# Substitutions in a minibinder against a mycobacterial immunity protein

The target is an Immunity protein 63 domain-containing protein from Mycobacteriaceae, possibly a single domain of it. The binder is a helical minibinder of 82 residues.

Target sequence: MKSLLEFFLHYLDFLYLDPRYHVTDSTTSGDPTTNASLTLTGPLISLELTNDRGQFGFAIAPTALAESPDNWFRATLIRQYLDDYDETNVVSPDETVAWIRSNRDRIEQLFVEGEAEHSCEELINLAKALAIKYFGPPQG

Starting binder sequence: SRDLILFTQRLITIYQEQGVKAVNLILDMLEVYARLKGKTVPEMIRLMTADNKDSQDYKNLIRAMIKESPEFKKYYEEYLAQ

This is the structural model for those sequences.
């Protein structure tokens, strides 16, 4: 948890200083330096920051649909959808945060009421298409 | 400062929404934030208390932290000794 919080409090001030974003969940696996998560809930989007064995990850969901795990998307997938960004590029966690900081309004607009379900469908389809591209069709 | 006022409100909100199960998260956040600002936790408590001396919500958070966290209680006693 403390490693995750060091990253969070150092880089994510645009979220934790914004009164519209609430820390609504946190988890640990019993190791304070690895395997932790922190969830922030905003009015349009929810974000999950994870530390998986020293690897920081970011997932985003429309807040209205966040109860379903299927509506949580990696920030890199959303970046590919919005910017035609190549997801195979290796980016640091702080570059991912910088992208989210610069594009939070675009991400929120993707998930406004009336568009959020369609946007989730498009992101799910993009994720499926990329899975086929890199791993082949599902085998039954 | 403004950032400290906003950060303190984040801690208050976490406690209001999650209660005593968030005590360890709040303590961890306070310890990490103090380190990032180059301050001790007792120094941070002094600054937060100065900005929130009339806030019942702040007082409720501090009482809960003292009650539920021996580590926070120790920091608070150090603050009082200044």
């Amino acid at each position: 948890m403390k490693s995750l919080l060091e990253f969070f409090l150092h880089y994510l001030d645009f979220l934790y200083l914004d009164p519209r974003y609430h820390v609504t969940d946190s988890t640990t696996s019993g190791d304070p330096t690895t395997n932790a998560s922190l969830t922030l809930t905003g009015p349009l989007i929810s974000l999950e920051l994870t530390n998986d064995r020293g690897q920081f990850g970011f997932a985003i969901a429309p807040t209205a649909l966040a109860e379903s795990p299927d509506n949580w998307f990696r920030a890199t997938l959303i970046r590919q959808y919005l910017d035609d960004y190549d997801e195979t590029n290796v980016v640091s966690p702080d570059e991912t945060v910088a992208w989210i900081r610069s594009n939070r309004d675009r991400i929120e607009q993707l998930f406004v009421e009336g568009e959020a379900e369609h946007s989730c469908e498009e992101l799910i389809n993009l994720a499926k298409a990329l899975a086929i591209k890199y791993f082949g069709p599902p085998q039954g | 400062s403004r950032d400290l006022i906003l950060f303190t409100q984040r801690l208050i909100t976490i406690y209001q929404e999650q209660g005593v199960k968030a005590v360890n998260l709040i303590l961890d956040m306070l310890e990490v934030y103090a380190r990032l600002k180059g301050k001790t936790v007792p120094e941070m408590i002094r600054l937060m208390t100065a900005d929130n001396k009339d806030s019942q919500d702040y007082k409720n958070l501090i009482r809960a932290m003292i009650k539920e966290s021996p580590e926070f209680k120790k920091y608070y006693e150090e603050y009082l000794a200044q």

## The site

The site has a helical part and a strand part. The target's helices present hydrophobic L5, F8, L9, Y16 and L17, along with polar K2, E6 and H10. Its strands contribute H22 through S26, and L38.

The starting binder meets this surface with two helices. Helix 1 runs from target L17 and Y16 across to H22 and V23. Helix 2 covers target L5 and L9, and its E31 and R35 form salt bridges with target K2 and E6, respectively.

Each step makes one substitution in the best design so far, called the reference, and is compared with it. All structures and outcomes here come from a prediction of the interface, and none from a laboratory measurement.

## Step 1: L25H

With L25H, in binder helix 2, the modelled interaction gets much weaker. The leucine sits against target L5, S26 and L38, where helix meets strand. The histidine variant cannot be placed reliably on the target, so its contacts are unknown. A polar ring is probably a poor match for a spot lined by leucines. The starting design remains the reference.

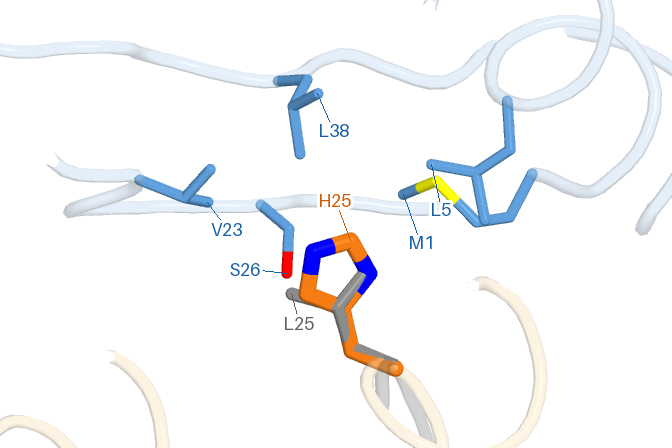
L25H, laid onto the earlier design's pose near target M1, L5, V23, S26 and L38, with the old side chain gray, the new one orange and target residues blue. These views use one predicted model apiece and draw its polar contacts as dashes; the text counts only contacts that most of the models share.

## Step 2: I5V

I5V, in helix 1, leaves computed binding about level. Neither side chain keeps a consistent contact with the target, which may be why removing a methylene group matters so little. The reference keeps I5.

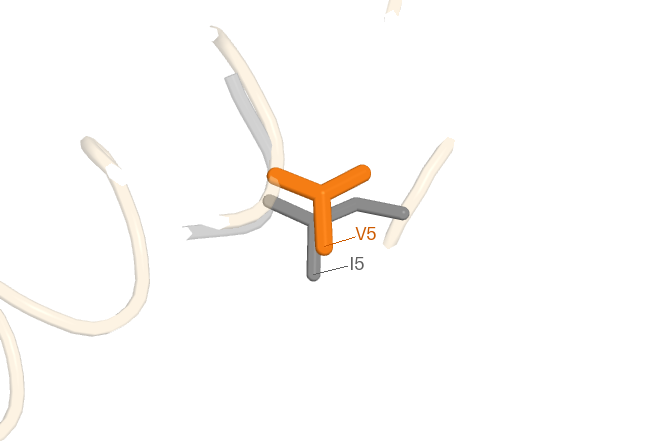
I5V, with no target residue near enough to draw.

## Step 3: L36V

Computed binding goes down sharply with L36V, in helix 2. The leucine rests on target L9 and H10, whereas valine only grazes H10. Binder Y33 picks up a contact with target L9, but that does not rescue the design. Valine is likely too short to span the gap, and L36 stays.

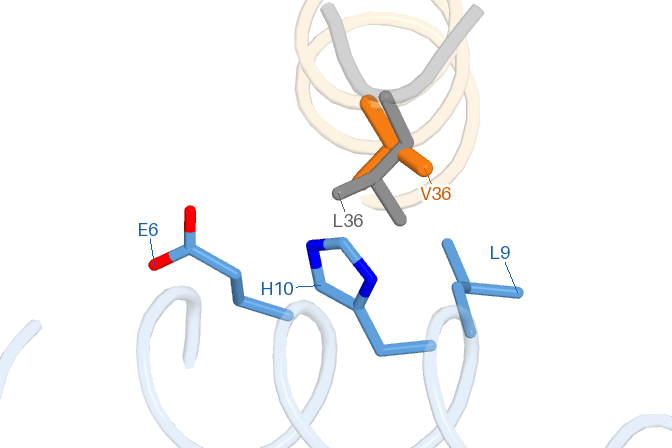
L36V beside target E6, L9 and H10.

## Step 4: M29Y

M29Y, in helix 2, is far inferior by the score. Methionine touches target L5, and tyrosine extends this to F8 and L9, while binder Y33 also reaches L9. Elsewhere, however, binder D3 loses target L17, F7 loses Y16, and L36 loses H10.

One reading is that the rigid ring props the binder away from its other footholds. A local gain has to be weighed against the whole interface. M29 is retained.

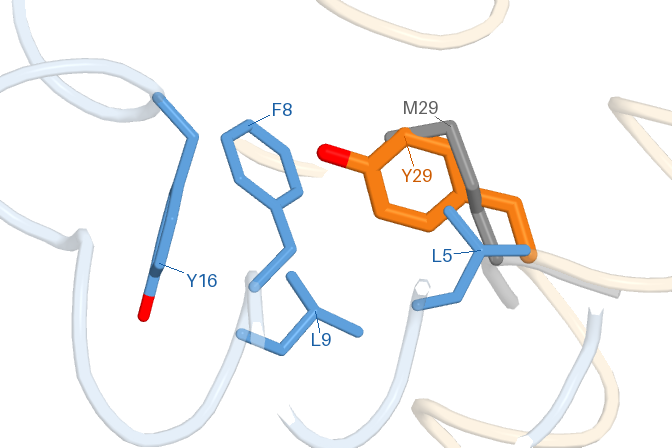
M29Y among target L5, F8, L9 and Y16.

## Step 5: Q18E

Q18E swaps an amide for an acid in helix 1, and the modelled interaction becomes far weaker. Glutamine hydrogen-bonds to the backbone of target V23. Glutamate merely brushes V23 and T24, and binder D3 and T13 lose their contacts with target L17 and H22.

The two side chains are almost the same shape, but a charged carboxylate cannot donate a hydrogen bond. This suggests that the target strand needs a donor here, as a backbone carbonyl would. Q18 stays.

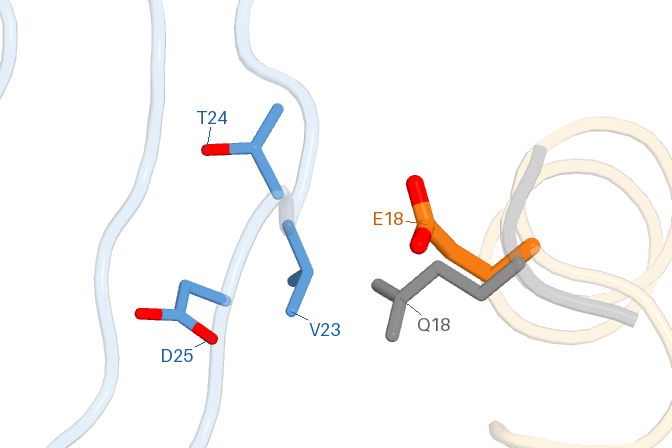
Q18E next to target V23, T24 and D25.

## Step 6: F7P

Placing proline in helix 1 with F7P sends computed binding steeply down. Phenylalanine lies against target Y16, while proline hardly reaches Y16 or L17. Binder D3, T13 and L36 also lose target L17, H22 and H10, respectively, although L36 gains E6.

Proline removes both an aromatic surface and a backbone NH that supports the helix. Either could explain the result, and this step cannot separate them. The substitution is dropped.

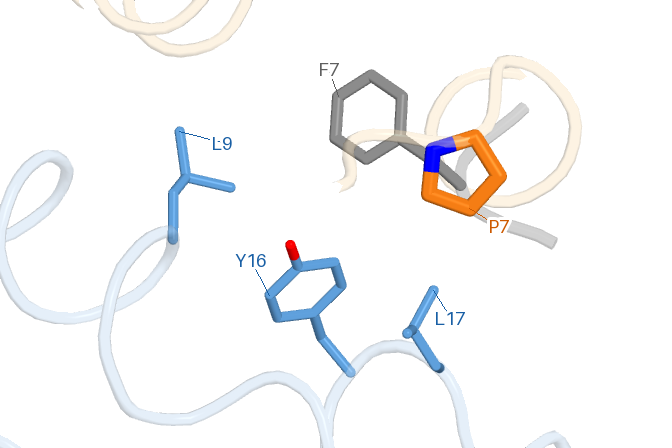
F7P with target L9, Y16 and L17.

## Step 7: V32I

V32I, in helix 2, is about equal to the reference by the score. Both residues contact target K2, L5, E6 and L9. Binder M29 gains target L9, while binder R10 and T13 slip off Y16 and H22. There seems to be room for a slightly larger branched side chain, but no net benefit, so V32 remains.

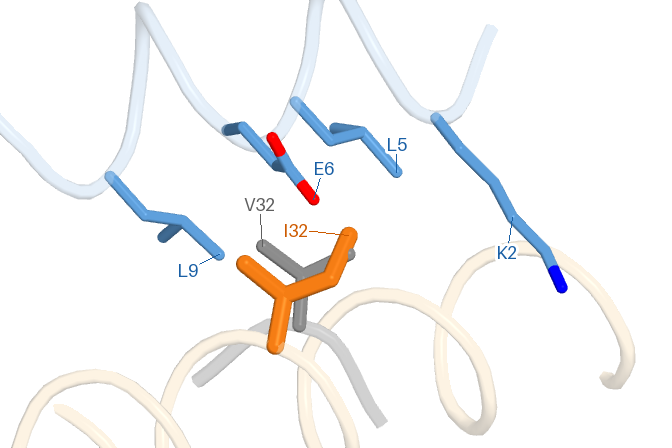
V32I against target K2, L5, E6 and L9.

## Step 8: D28E

The modelled interaction holds steady with D28E, in helix 2. Aspartate lies against target K2, and the longer glutamate touches M1 instead. The charge is conserved, and trading one neighbor for another at the target's N-terminus appears to be an even exchange. The reference is unchanged.

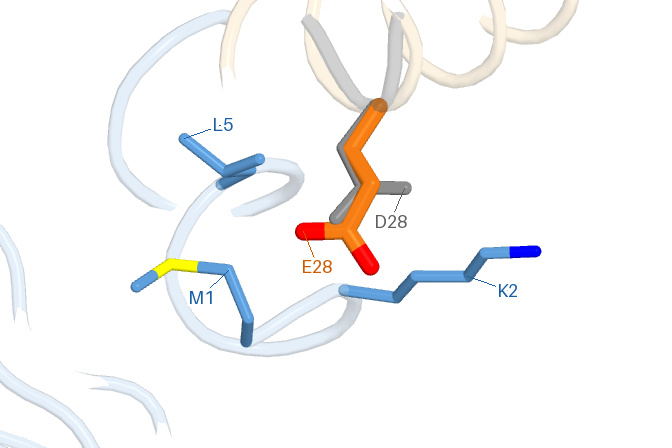
D28E near target M1, K2 and L5.

## Step 9: R10Y

R10Y, in helix 1, makes the modelled interaction much weaker. Arginine leans on target Y16. Tyrosine contacts F8, Y16, H22 and V23 and hydrogen-bonds to the V23 backbone, while binder D3 loses target L17.

The contacts look richer and do not readily explain so large a fall. Fitting the stiff ring here may carry a cost that they do not reveal. The tyrosine is not carried forward.

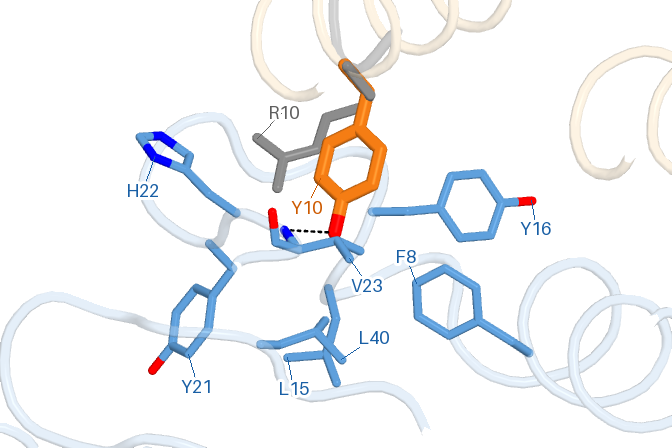
R10Y with target residues including F8, Y16, H22 and V23.

## Step 10: L25V

By the score, L25V in helix 2 is far inferior. Where leucine nestles against target L5, S26 and L38, valine only skims L5 and S26 and misses L38. Together with L25H, this suggests that the position needs reach and shape as well as a nonpolar surface. L25 is kept.

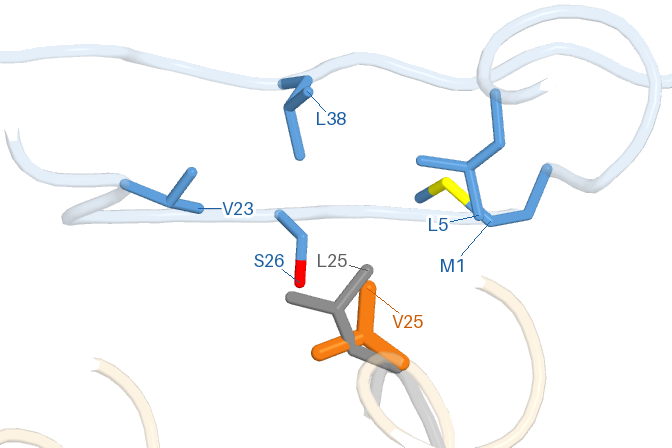
L25V facing target M1, L5, V23, S26 and L38.

## Step 11: Y75Q

Computed binding goes up with Y75Q, in helix 5. Neither tyrosine nor glutamine has a lasting contact with the target, so the contacts do not explain the gain. An indirect effect on the binder's own fold is possible. The Y75Q design becomes the reference.

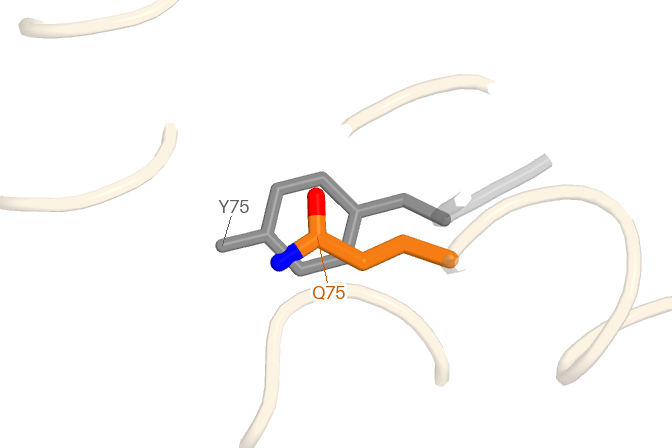
Y75Q, with no target residue close enough to show.

## Step 12: I14M

I14M, in helix 1, makes no appreciable difference to computed binding. Methionine covers target V23 as isoleucine does. Binder R10 gains a hydrogen bond to the backbone of target P19, and binder L25 loses S26. Either hydrophobic side chain apparently serves here, and the reference keeps I14.

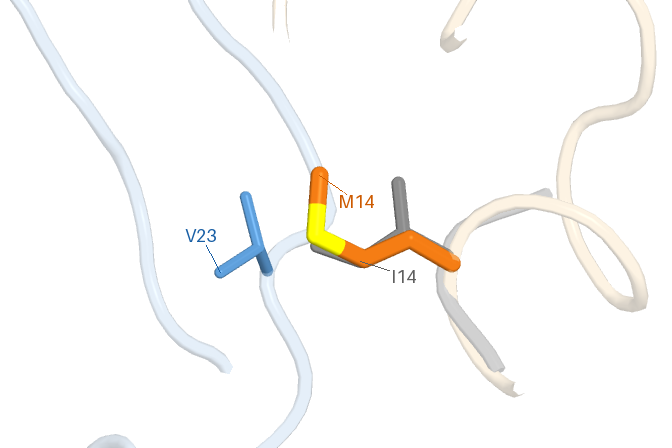
I14M beside target V23.

## Step 13: L25F

The modelled interaction gets weaker with L25F, in helix 2. In the current reference, leucine contacts target M1, L5, S26 and L38. Phenylalanine keeps all of these and adds V23.

The penalty is milder than for histidine or valine, plausibly because the ring is both nonpolar and long enough. Its broad, flat shape may still fit less comfortably than leucine, which stays.

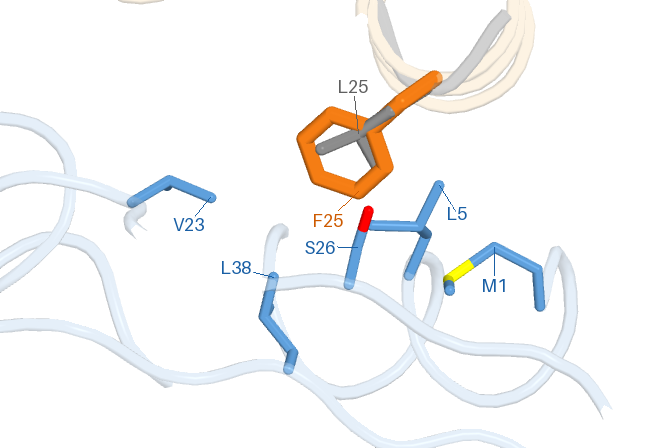
L25F among target M1, L5, V23, S26 and L38.

## Step 14: M29W

M29W puts tryptophan into helix 2, and computed binding drops a long way. The side chain spreads beyond methionine's partner, target L5, to F8, L9, Y16 and V23, and binder Y33 gains L9.

The losses repeat those of M29Y: binder D3, F7 and L36 come away from target L17, Y16 and H10. The same pattern from two aromatic residues supports the inference that bulk here disturbs the seating of both helices. M29 remains.

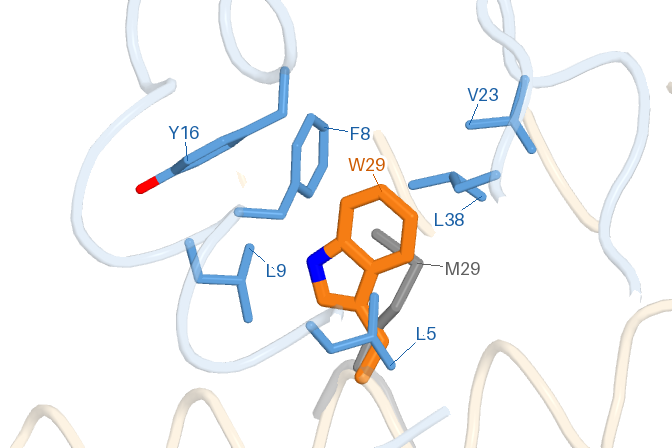
M29W with target L5, F8, L9, Y16, V23 and L38.

## Step 15: R10Q

R10Q, in helix 1, is superior by the score. Whereas arginine rests against target Y16, glutamine hydrogen-bonds to the backbone of Y16, Y21 and V23 and lies against H22. Binder Y33 gains target L9 and Y16, while binder E17 gives up its packing against H22.

A compact amide can both donate and accept hydrogen bonds, which likely suits the backbone where the target passes from helix to strand. Tyrosine also bonds to V23 from this position but fares badly, so size and geometry seem to matter along with polarity. R10Q joins Y75Q in the reference.

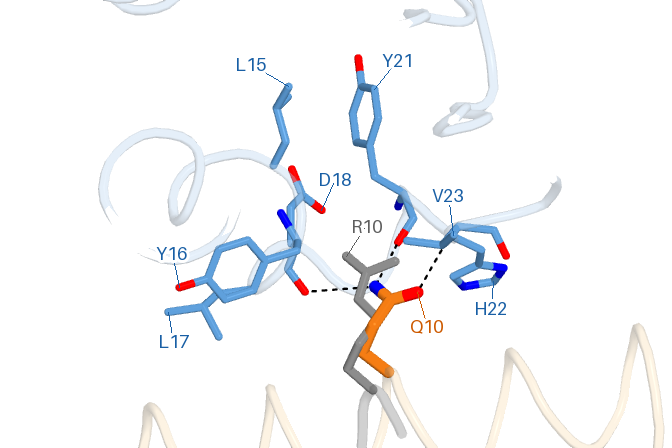
R10Q with target residues including Y16, Y21, H22 and V23.

## Step 16: D28A

Removing a charge from helix 2 with D28A leaves the modelled interaction about as strong as before. The contact with target K2 gives way to a faint touch on L5, and binder M29 gains target L9. With D28E also neutral, the aspartate's contact with K2 looks dispensable. The reference still carries D28.

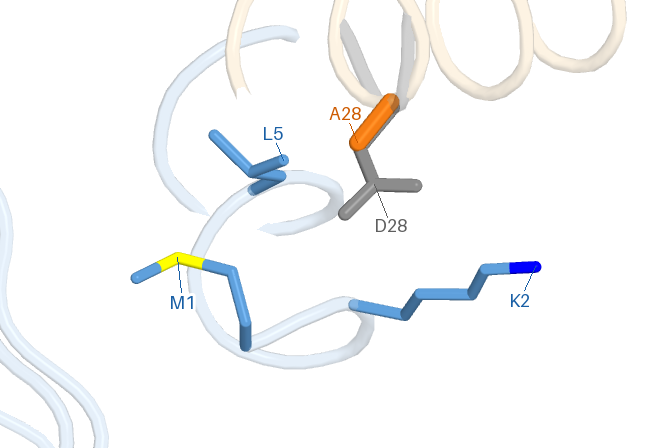
D28A near target M1, K2 and L5.

## Step 17: M29Y

M29Y, now made in the design carrying R10Q and Y75Q, is again far inferior by the score. Methionine contacts target L5 from helix 2, but this time the tyrosine variant has no trustworthy placement from which to read contacts. The result fits the earlier inference about bulk, and M29 stays.

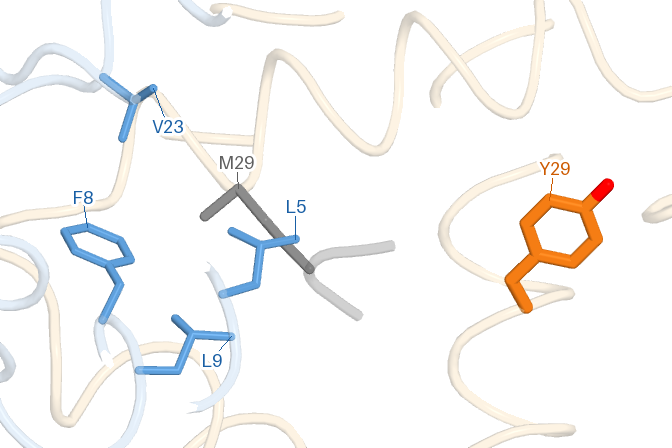
M29Y, laid onto the earlier design's pose, with target L5, F8, L9 and V23.

## Step 18: N24D

Computed binding is essentially unchanged by N24D, in helix 2. Although next to binder L25 in sequence, neither residue engages the target consistently, which probably explains why the added charge is tolerated. The substitution is not adopted.

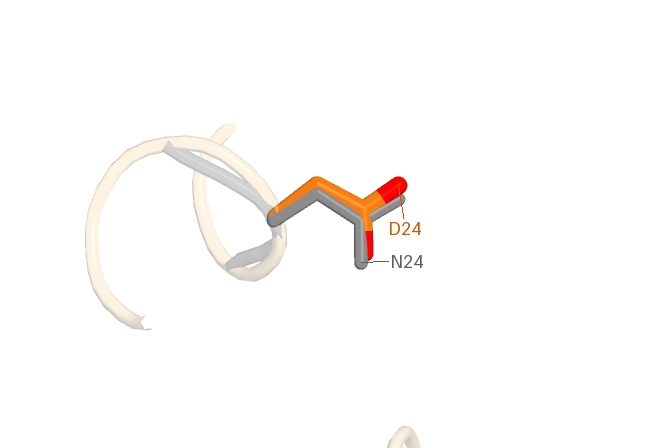
N24D, with no target residue within drawing range.

## The final design: R10Q and Y75Q

The best design carries R10Q and Y75Q. It is far superior to the start by the score, and its interface is predicted with confidence.

Final binder sequence: SRDLILFTQQLITIYQEQGVKAVNLILDMLEVYARLKGKTVPEMIRLMTADNKDSQDYKNLIRAMIKESPEFKKQYEEYLAQ

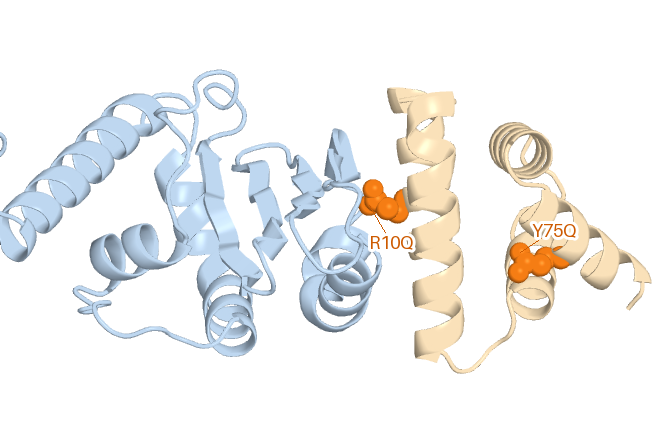
The whole final complex, with the target pale blue, the binder pale orange and the side chains changed by R10Q and Y75Q as orange spheres.

## What this target wants from a binder

Along binder helix 1, the predictions favor amides that hydrogen-bond to the target's backbone: Q10 to Y16, Y21 and V23, and Q18 to V23 and T24. They also favor F7 against target Y16, and accept isoleucine or methionine at position 14 over V23.

Along helix 2, they favor nonpolar side chains of matched size. That means leucine at 25 against target L5, S26 and L38, flexible methionine at 29 on L5, valine or isoleucine at 32, and leucine at 36 reaching L9 and H10.

The final interface also includes binder D3 and L6 on target L17, T13 and E17 on H22, Y33 on L9 and Y16, and the salt bridges from E31 and R35, though no substitution tests these directly. Binder positions 5, 24 and 28 tolerate the changes tried, and glutamine is favored over tyrosine at 75 without an evident interface reason.

The predictions disfavor large aromatic rings at binder positions 10 and 29, histidine or phenylalanine at 25, shortening to valine at 25 or 36, an acid at 18, and proline at 7. A side chain that touches more of this target can still lower computed binding, particularly when contacts elsewhere on the two helices are lost.